# Varying a minibinder against a Methanococcus O-methyltransferase

Target, an O-methyltransferase from Methanococcus: MNAEKYQNSFPIPAESPEKIDKIMLDTYFGAQKFYLLKTAIELKIFDYLSDSKTSKDLSSILDLDPVLTELMLKALYELGIISITSKNGETHYINTFASDNYLKMDSVYSKSPSISASFESINKWANLSEIMNGSKNEVMENAFFPEIIKRMANDCKCWELQKTVEYISKFSEFKSAKKLLDVAGGHGLYAISLGMLNENLNAFVFDLPDVTIETKKFIEKYDAKNVDTIAGNFFKDDFGEDFDIIFSSYNPGGKNPKVAKKVYNSLNTGGLFITKQAFPKLTKNMPDTLNNMEWNFNSFNSTGKGSIRYTFETDLIFEEYVSYLEKLGFEVLETKPVYELTEFKEEMFPNIIIVAKKIN

Starting minibinder: GGFMSIGEAKYWLGKIAGRVDDDDDLAEVREMAEELYDELQEMVEQAAEEGDELLALRAEVLAEMAEEIMEEVDEKLS

In silico complex, binder last:
């Protein structure tokens, strides 16, 4: 009777709550880390740690709570972002190579502006309930197109630009090329860099009129005399013809079959199409689904969005895209995950570079 | 057509490919992949008859992916 009364009063579920409890705990810790890192960048903590400092010195310099400053520094150390040293029996904190080069605002390799902009995207997620309801939510429109282009330029020139350009420069077709198109090239750093490595190359950055205004600023900054712009809409307008190389990186048309056909028609026989794009995997991981949700917070009025982040109607998946390039008359010479190109240990994004040669 | 859409085919391919990676009920996955292959081959035929070359190509690629899943399952079960 007592055991039966207990079981009737407190029936145990068939499965434990462990999976849910772990998910919620990990999510909470993720949010704490997010705001810790966001705050450390906003307070410019890393700008003061090129030389070692005690937590007391740092809190005094920045006029911060001394207890919270020490705990913040310990947490950053536990994350592996800063180091500890001992001087005169006192704990001192100092940047690692990574934080000194990538997290200081005044570093030429600083990723802080891009990271800060990325962290502001959390505001869209904070409003998710309203977005889900379809109510009069504030829609975060990117009104500062030039700022996005500038941040993209800063991001790529820290590592991926150099690895990509070095890879391209080894092809014999690049060495002999005379005319290059950078489709939706934005800031133009790929065209500028490739133009530096081949003095006989005339490179053209094709993008929207408003974007090419910013492109010209980069061309002037680097004194890139063999780089020019072509203003147009790559969904609607012709690219021109007689290109020996067409390059395309991370843009809305990068998986579009009509754009790929236009590329084919614009290339000389024996020319290379080199495209570096996100190709989301069919086996959906949680980060991919959340990115797809964020993609769908807003509409693109002039072009139908797909449900997958950075996709539009009729975009091809990787396997379809490769097959379509071959059907057009390309020989696909190489496909390489970008994380291998950049020599990263792990794939964080499903980015792939494809090198295809026009043989017909 | 009254056939499965490309979007539906991509969804199911992703689901069953993930289950193969996890060794999750491979016999069921094998059956699902075969059914998907058959529907995609019907889509290839219909698209070709309608002159929709891009749709035919897309369905063909997805059918090959379904066939590759069946082969991977068969190898794991052998």
């Amino acid at each position: 009777m007592n055991a039966e009364k207990y079981q009737n009063s407190f029936p145990i579920p068939a499965e434990s709550p462990e999976k849910i409890d772990k998910i919620m705990l990990d999510t909470y810790f993720g949010a704490q880390k997010f705001y810790l890192l966001k705050t450390a960048i906003e307070l410019k903590i890393f700008d003061y740690l090129s030389d070692s400092k005690t937590s007391k010195d740092l809190s005094s310099i920045l006029d911060l709570d001394p207890v919270l400053t020490e705990l913040m520094l310990k947490a950053l150390y536990e994350l592996g972002i800063i180091s500890i040293t001992s001087k005169n029996g006192e704990t001192h904190y100092i940047n690692t190579f990574a934080s000194d080069n990538y997290l200081k605002m005044d570093s030429v390799y600083s990723k802080s502006p891009s990271i800060s902009a990325s962290f502001e995207s959390i505001n869209k997620w904070a409003n998710l309930s309203e977005i889900m309801n379809g109510s009069k939510n504030e829609v975060m429109e990117n009104a500062f197109f030039p700022e996005i282009i500038k941040r993209m330029a800063n991001d790529c020139k820290c590592w991926e630009l150099q690895k990509t350009v070095e890879y391209i420069s080894k092809f014999s077709e690049f060495k002999s090329a005379k005319k290059l198109l950078d489709v939706a090239g934005g800031h133009g750093l790929y065209a500028i860099s490739l133009g530096m490595l081949n003095e006989n190359l005339n490179a053209f950055v094709f993008d929207l009129p408003d974007v090419t205004i910013e492109t010209k600023k980069f061309i002037e900054k680097y004194d890139a005399k063999n780089v020019d712009t072509i203003a147009g809409n790559f969904f609607k307008d012709d690219f021109g013809e007689d290109f020996d190389i067409i390059f395309s990186s991370y843009n809305p048309g990068g998986k579009n079959p009509k754009v790929a056909k236009k590329v084919y028609n614009s290339l000389n026989t024996g020319g290379l199409f080199i495209t570096k794009q996100a190709f989301p995997k069919l086996t959906k991981n949680m980060p991919d689904t959340l990115n797809n949700m964020e993609w769908n917070f807003n509409s693109f009025n002039s072009t139908g969005k797909g449900s997958i982040r950075y996709t539009f109607e009729t975009d091809l998946i990787f396997e379809e895209y490769v097959s379509y390039l071959e059907k057009l008359g390309f020989e696909v010479l190489e496909t390489k995950p970008v994380y291998e190109l950049t020599e990263f240990k792990e794939e964080m994004f499903p980015n792939i570079i494809i090198v295809a040669k026009k043989i017909n | 057509g009254g056939f499965m859409s490309i979007g539906e085919a991509k969804y199911w391919l992703g689901k069953i490919a993930g289950r193969v990676d996890d060794d999750d009920d491979l016999a069921e996955v094998r059956e699902m992949a075969e059914e998907l292959y058959d529907e995609l081959q019907e889509m290839v035929e219909q698209a070709a008859e309608e002159g929709d070359e891009l749709l035919a190509l897309r369905a063909e690629v997805l059918a090959e992916m379904a066939e590759e899943i069946m082969e991977e399952v068969d190898e794991k079960l052998s």

All structures here, and whether each change helps or harms binding, are computed and have not been checked by experiment.

## The binder's first helix

What happens when the binder has glutamate in place of Gly14, alanine in place of Gly18 and arginine in place of Glu72?

Prediction: The variant comes out far behind the starting design, which remains the working design. Gly14 grazes the target's loop residues Leu282 and Thr283, while glutamate reaches only Leu282. Position 18 loses its light touch on Thr283, and position 72 makes no lasting contact either way. Such small losses do not explain so large a drop.

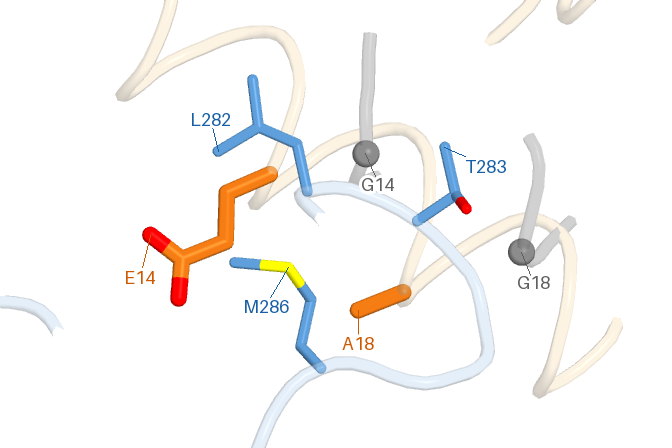
Glutamate at 14 and alanine at 18 are shown with Leu282, Thr283 and Met286, old side chains in gray, new ones in orange and target residues in blue. Dashes in these pictures mark polar contacts in a single prediction; the discussion ignores those that don't recur across predictions.

## The third helix and its neighbors

How does the binder fare with glutamine in place of Glu53, tyrosine in place of Leu57 and proline in place of Val61?

Prediction: Binding is predicted to be severely impaired. In the working design, Glu53 brushes the target's Lys327, Leu57 rests against Ser323, Tyr324 and Lys327, and Val61 lies on Glu319 and Glu320. The variant cannot be placed reliably, perhaps because proline distorts the helix presenting these side chains.

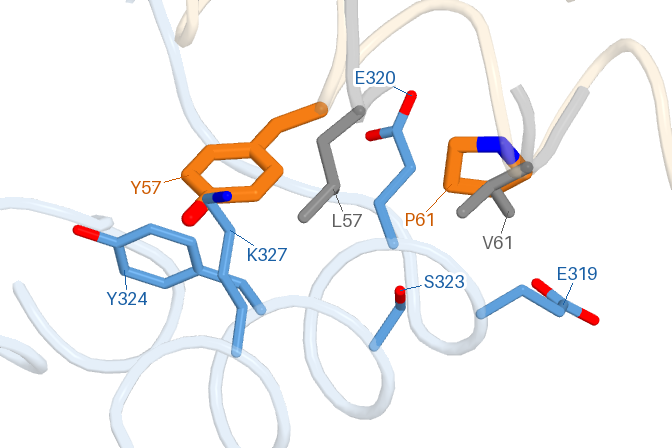
Tyrosine at 57 and proline at 61, overlaid on the earlier design's pose, appear with Glu319, Glu320, Ser323, Tyr324 and Lys327.

What about methionine in place of Lys10, tyrosine in place of Leu57 and serine in place of Arg58?

Prediction: Affinity is expected to fall sharply, and the binding position becomes uncertain. Lys10 normally leans on the target's Leu282 and Ile317. Arg58 lies against Leu316, hydrogen-bonds to the Asp315 backbone and forms a salt bridge with Glu320. Short, neutral serine cannot supply that charge pairing, one plausible cost among these mutations.

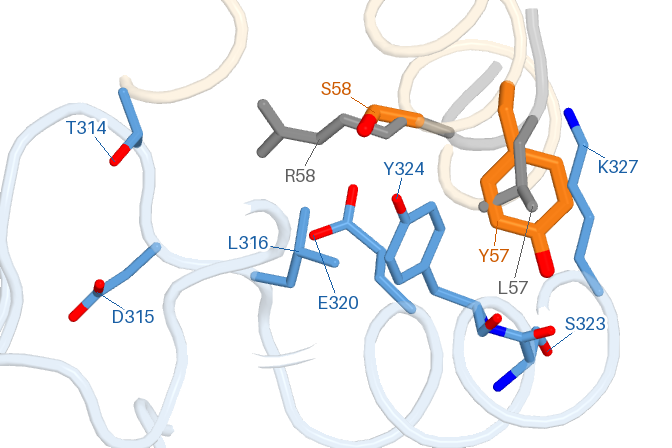
Tyrosine at 57 and serine at 58 are drawn with target residues including Asp315, Glu320 and Tyr324.

Suppose the binder carries asparagine in place of Gly14 and glutamate in place of both Leu54 and Leu57?

Prediction: This variant lands far behind, without a dependable docking position. Leu54 ordinarily nestles against the target's Pro257 and Tyr324, and Leu57 shares that tyrosine. Covering these rings with charged groups probably sacrifices hydrophobic contact.

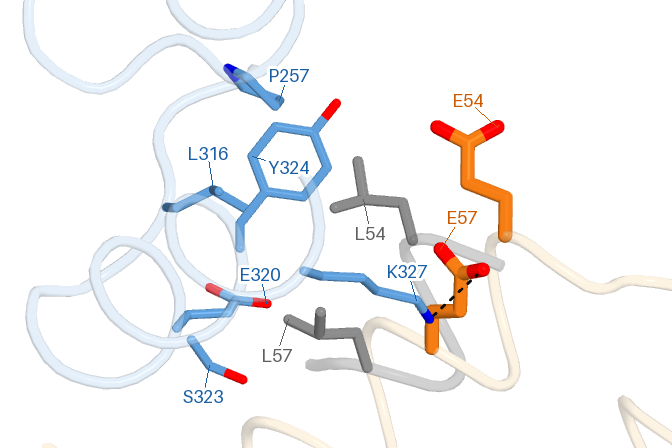
Glutamates at 54 and 57 are shown with Pro257, Ser323, Tyr324 and Lys327.

What follows from histidine in place of both Ala17 and Gly18, with isoleucine in place of Leu62?

Prediction: The mutations are expected to reduce affinity. Ala17 and Gly18 both skim the target's Thr283, but His17 finds no stable partner and His18 only brushes Lys284. Position 62 keeps a faint contact with Glu320 and loses Ile317. Larger side chains bring no closer packing here.

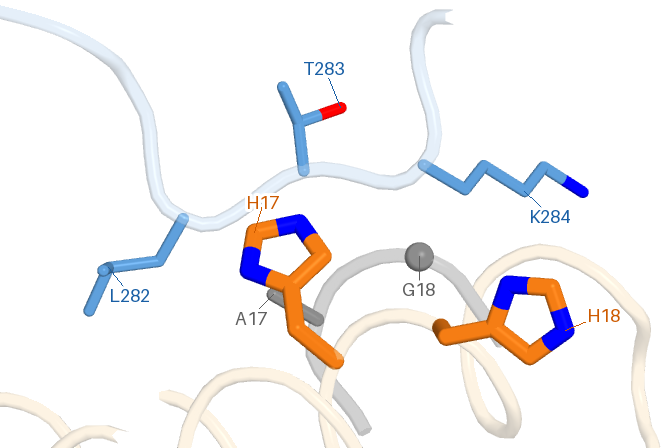
Histidines at 17 and 18 appear with the target's Leu282, Thr283 and Lys284.

## Around the target's Pro257 and Tyr324

What is the effect of aspartate in place of Glu53, glutamate in place of Leu54 and isoleucine in place of Leu62?

Prediction: The variant trails by a wide margin and has no well-defined placement. The binder's Glu53 and Leu62 make only glancing contacts to begin with, so putting a charge where Leu54 meets the target's rings is the likeliest cause.

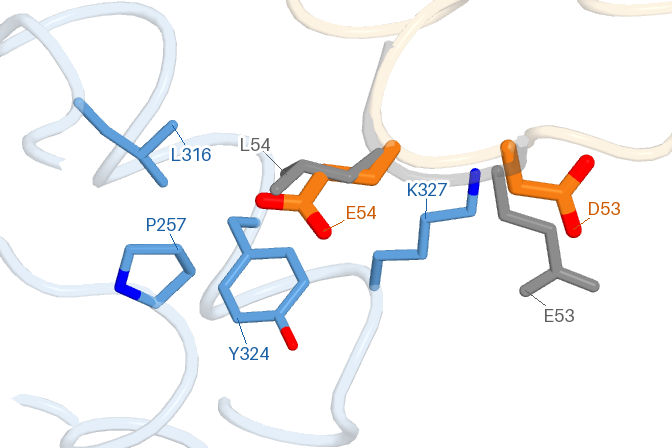
Aspartate at 53 and glutamate at 54 are drawn with Pro257, Tyr324 and Lys327.

How does the binder respond to alanine in place of Gly14 and phenylalanine in place of both Leu54 and Val61?

Prediction: A steep loss of affinity is expected, with no trustworthy model of the complex. Phenylalanine is hydrophobic like the residues it replaces, but its rigid ring may fit poorly on the target's Pro257 and Tyr324, or on Glu319 and Glu320.

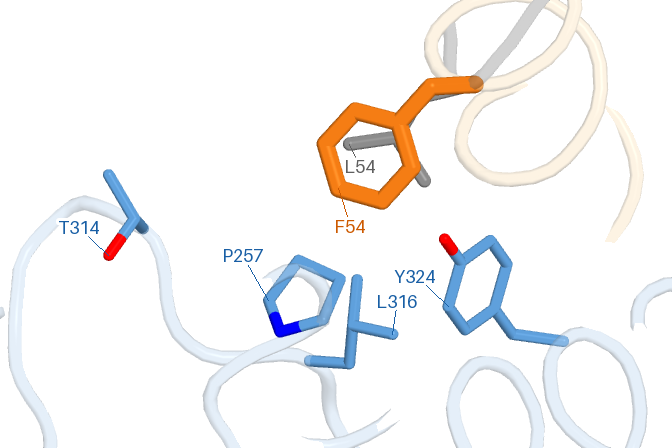
Phenylalanine at 54 is shown with Pro257, Thr314, Leu316 and Tyr324.

And with alanine in place of Gly14, asparagine in place of Leu54 and tryptophan in place of Leu62?

Prediction: These mutations are predicted to impair binding greatly, leaving the docking unresolved. Asparagine is near leucine in size but offers the target's rings a polar amide. Bulky tryptophan near Ile317, or the added methyl at binder position 14, could also contribute.

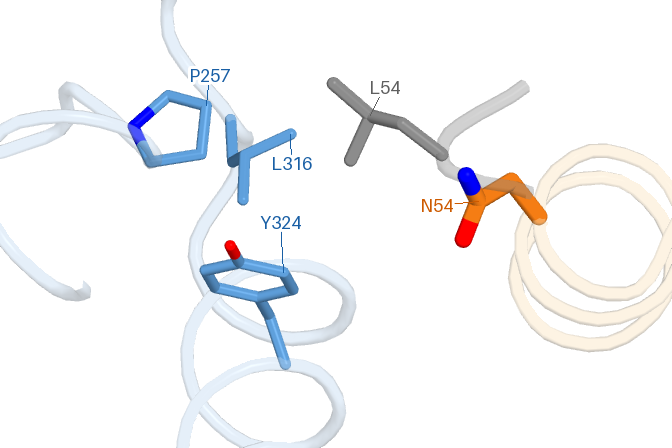
Asparagine at 54 appears with the target's Pro257, Leu316 and Tyr324.

## The target's Leu282 loop and the surface beside it

What results from proline in place of Met4, glutamine in place of Ala17 and alanine in place of Glu45?

Prediction: The variant comes out about level, so the working design stays. Gln17 settles against the target's Thr283, which alanine only skims, while binder positions 4 and 45 have no persistent contact before or after. The closer packing brings no clear net gain.

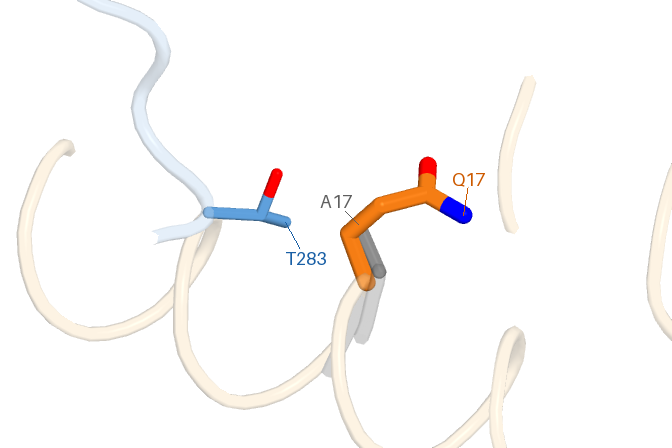
Glutamine at 17 is drawn with the target's Thr283.

Where does the binder stand with methionine in place of Lys10, valine in place of Leu57 and phenylalanine in place of Arg58?

Prediction: It falls far behind and cannot be positioned with confidence. Phenylalanine has bulk but no charge to pair with the target's Glu320, and valine may be too short to span Ser323, Tyr324 and Lys327.

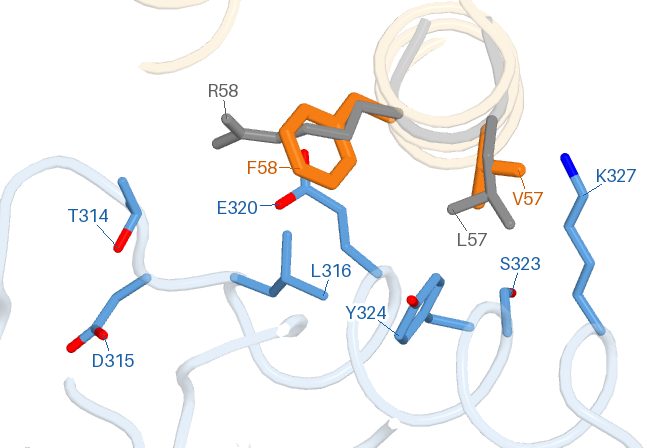
Valine at 57 and phenylalanine at 58 are shown with target residues including Asp315, Glu320 and Tyr324.

What if there is serine in place of Lys10, valine in place of Gly14 and histidine in place of Ala17?

Prediction: Affinity is expected to drop heavily. Val14 presses on the target's Lys281, Leu282 and Ile317, and the binder's Leu62 closes in on Ile317 and Glu320. However, Ser10 retains only a trace of contact with Ile317, His17 loses Thr283, and Arg58 gives up its hydrogen bond to Asp315. Valine may be wedging the binder into a poorer position.

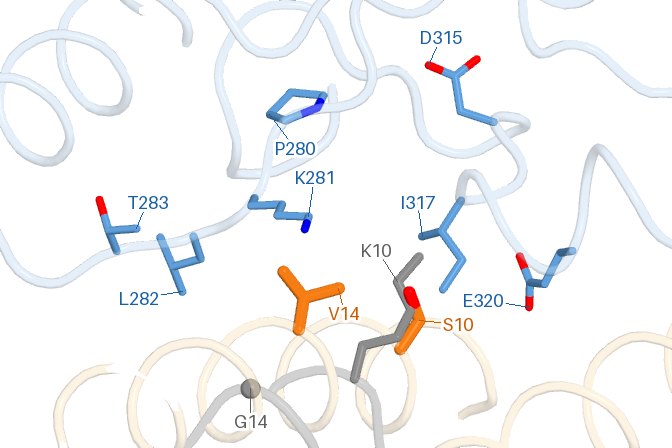
Serine at 10 and valine at 14 appear with Lys281, Leu282, Thr283 and Ile317.

How about serine in place of Gly14, isoleucine in place of Leu54 and tyrosine in place of Met65?

Prediction: Binding is predicted to suffer badly, and no reliable arrangement emerges. Flexible Met65 lies across the target's Ile317 and Glu319, where a stiff ring may not fit. Isoleucine branches nearer the backbone than leucine, which could alter the fit on Pro257 and Tyr324. Position 14 is also a suspect.

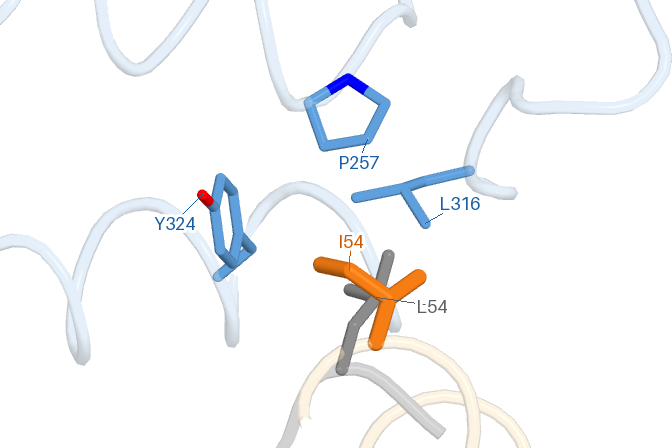
Isoleucine at 54 is drawn with Pro257, Leu316 and Tyr324.

What comes of glutamine in place of both Lys10 and Asp21, with asparagine in place of Gly18?

Prediction: The variant comes out ahead and becomes the working design, keeping all three mutations. Gln10 stays against the target's Leu282 and trades packing on Ile317 for a hydrogen bond to Glu320. Asn18 sits firmly on Thr283, and position 21, previously out of contact, now brushes it. Neutral amides seem to suit these polar partners, though no single mutation can be credited.

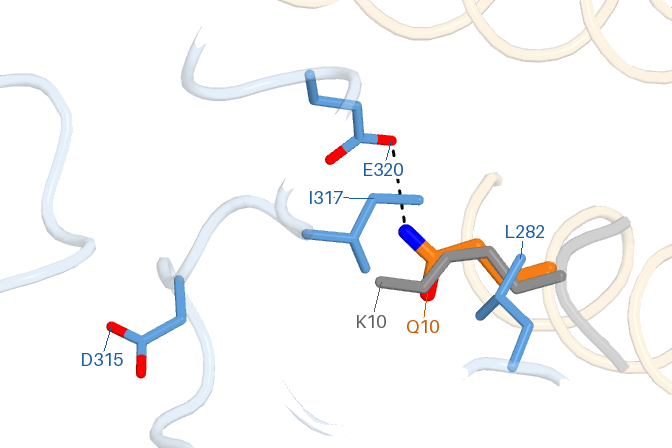
Glutamine at 10 is shown with Leu282, Asp315, Ile317 and Glu320.

How does this design fare with lysine in place of Gly7, glutamate in place of Tyr11 and methionine in place of Ala17?

Prediction: The mutations are predicted to improve binding, and all are carried into the working design. Met17 lies on both Leu282 and Thr283 of the target, extending alanine's faint touch on Thr283. Lys7 gains a light contact with Ser307, while position 11 stays unengaged. Methionine's flexible, nonpolar chain is a plausible source of the gain, but is not tested alone.

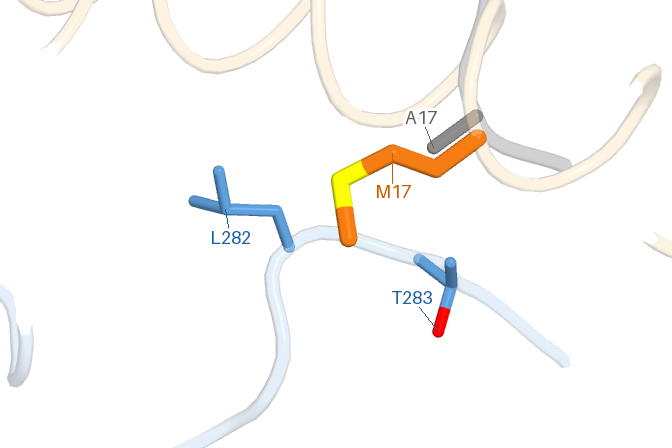
Methionine at 17 appears with the target's Leu282 and Thr283.

## Both helices around the target's Glu320

What happens with threonine in place of Ile6 and isoleucine in place of both Lys7 and Val61?

Prediction: The variant comes out well behind the working design, which is kept. Binder positions 6 and 7 lose their slight contacts with the target's Glu320 and Ser307. Yet Ile61 adds Ser323 to valine's partners, Gln10 gains Ile317, and Glu53 forms a salt bridge with Lys327. The contacts leave this large decline unexplained.

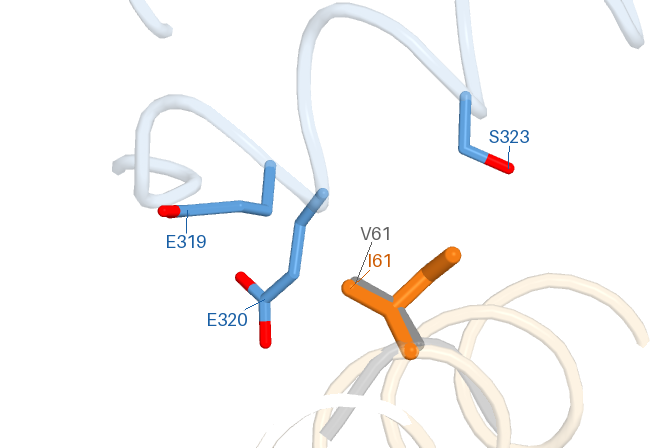
Isoleucine at 61 is drawn with Glu319, Glu320 and Ser323.

What is the effect of aspartate in place of Gln10, leucine in place of Asn18 and histidine in place of Leu57?

Prediction: A large reduction in affinity is expected, and the mutations are not kept. Asp10 loses glutamine's packing and hydrogen bond and sets a negative charge near the target's Glu320, probably causing repulsion. Leu18 still rests on Thr283. His57 keeps Ser323 and Tyr324 and hydrogen-bonds to the Tyr324 backbone, but loses Lys327.

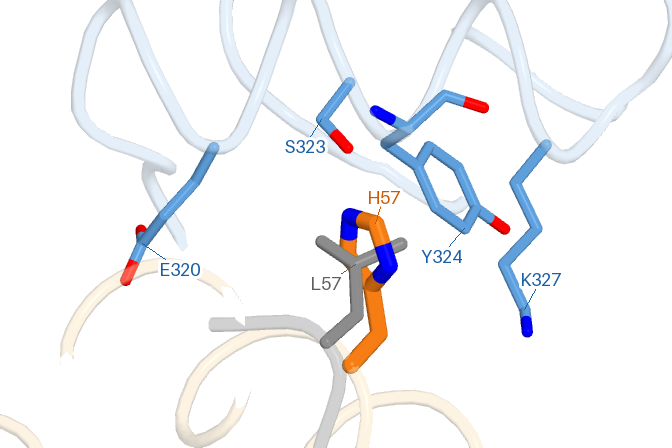
Histidine at 57 is shown with Glu320, Ser323, Tyr324 and Lys327.

## The whole interface

The best design adds Lys7, Gln10, Glu11, Met17, Asn18 and Gln21 to the starting binder. It comes out far ahead of the start in the prediction, with a confidently modelled interface.

Final sequence: GGFMSIKEAQEWLGKIMNRVQDDDDLAEVREMAEELYDELQEMVEQAAEEGDELLALRAEVLAEMAEEIMEEVDEKLS

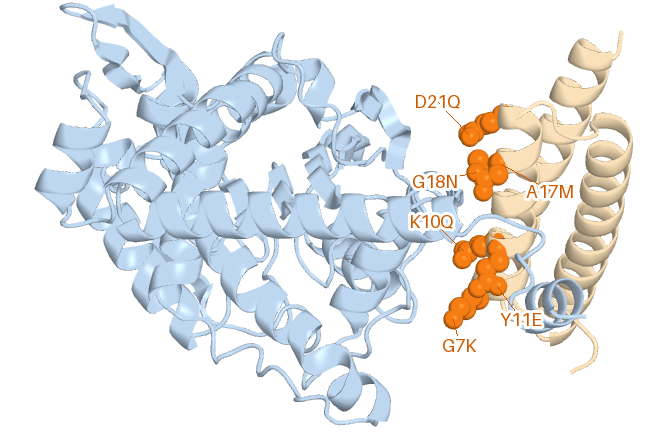
The final complex shows the target in pale blue, the binder in pale orange and side chains that differ from the start as orange spheres.

The predictions favor preserving the binder's third helix: Leu54 on the target's Pro257 and Tyr324, Leu57 along Ser323, Tyr324 and Lys327, compact Val61 on Glu319 and Glu320, and flexible Met65 on Ile317 and Glu319. Positively charged Arg58 packs against Leu316 and pairs with Glu320.

On the first helix, they favor neutral Gln10 hydrogen-bonding to Glu320, hydrophobic Leu13 and Met17 on Leu282, and Met17 and Asn18 against Thr283. Glycine is the safest choice at 14, where every variant with a side chain falls far behind.

Since mutations always come in groups, warnings about single positions are inferences. The predictions argue against a negative charge at 10, histidine at 17, proline within the third helix, losing the charge at 58, and replacing Leu54, Leu57 or Val61, even with similar hydrophobic residues.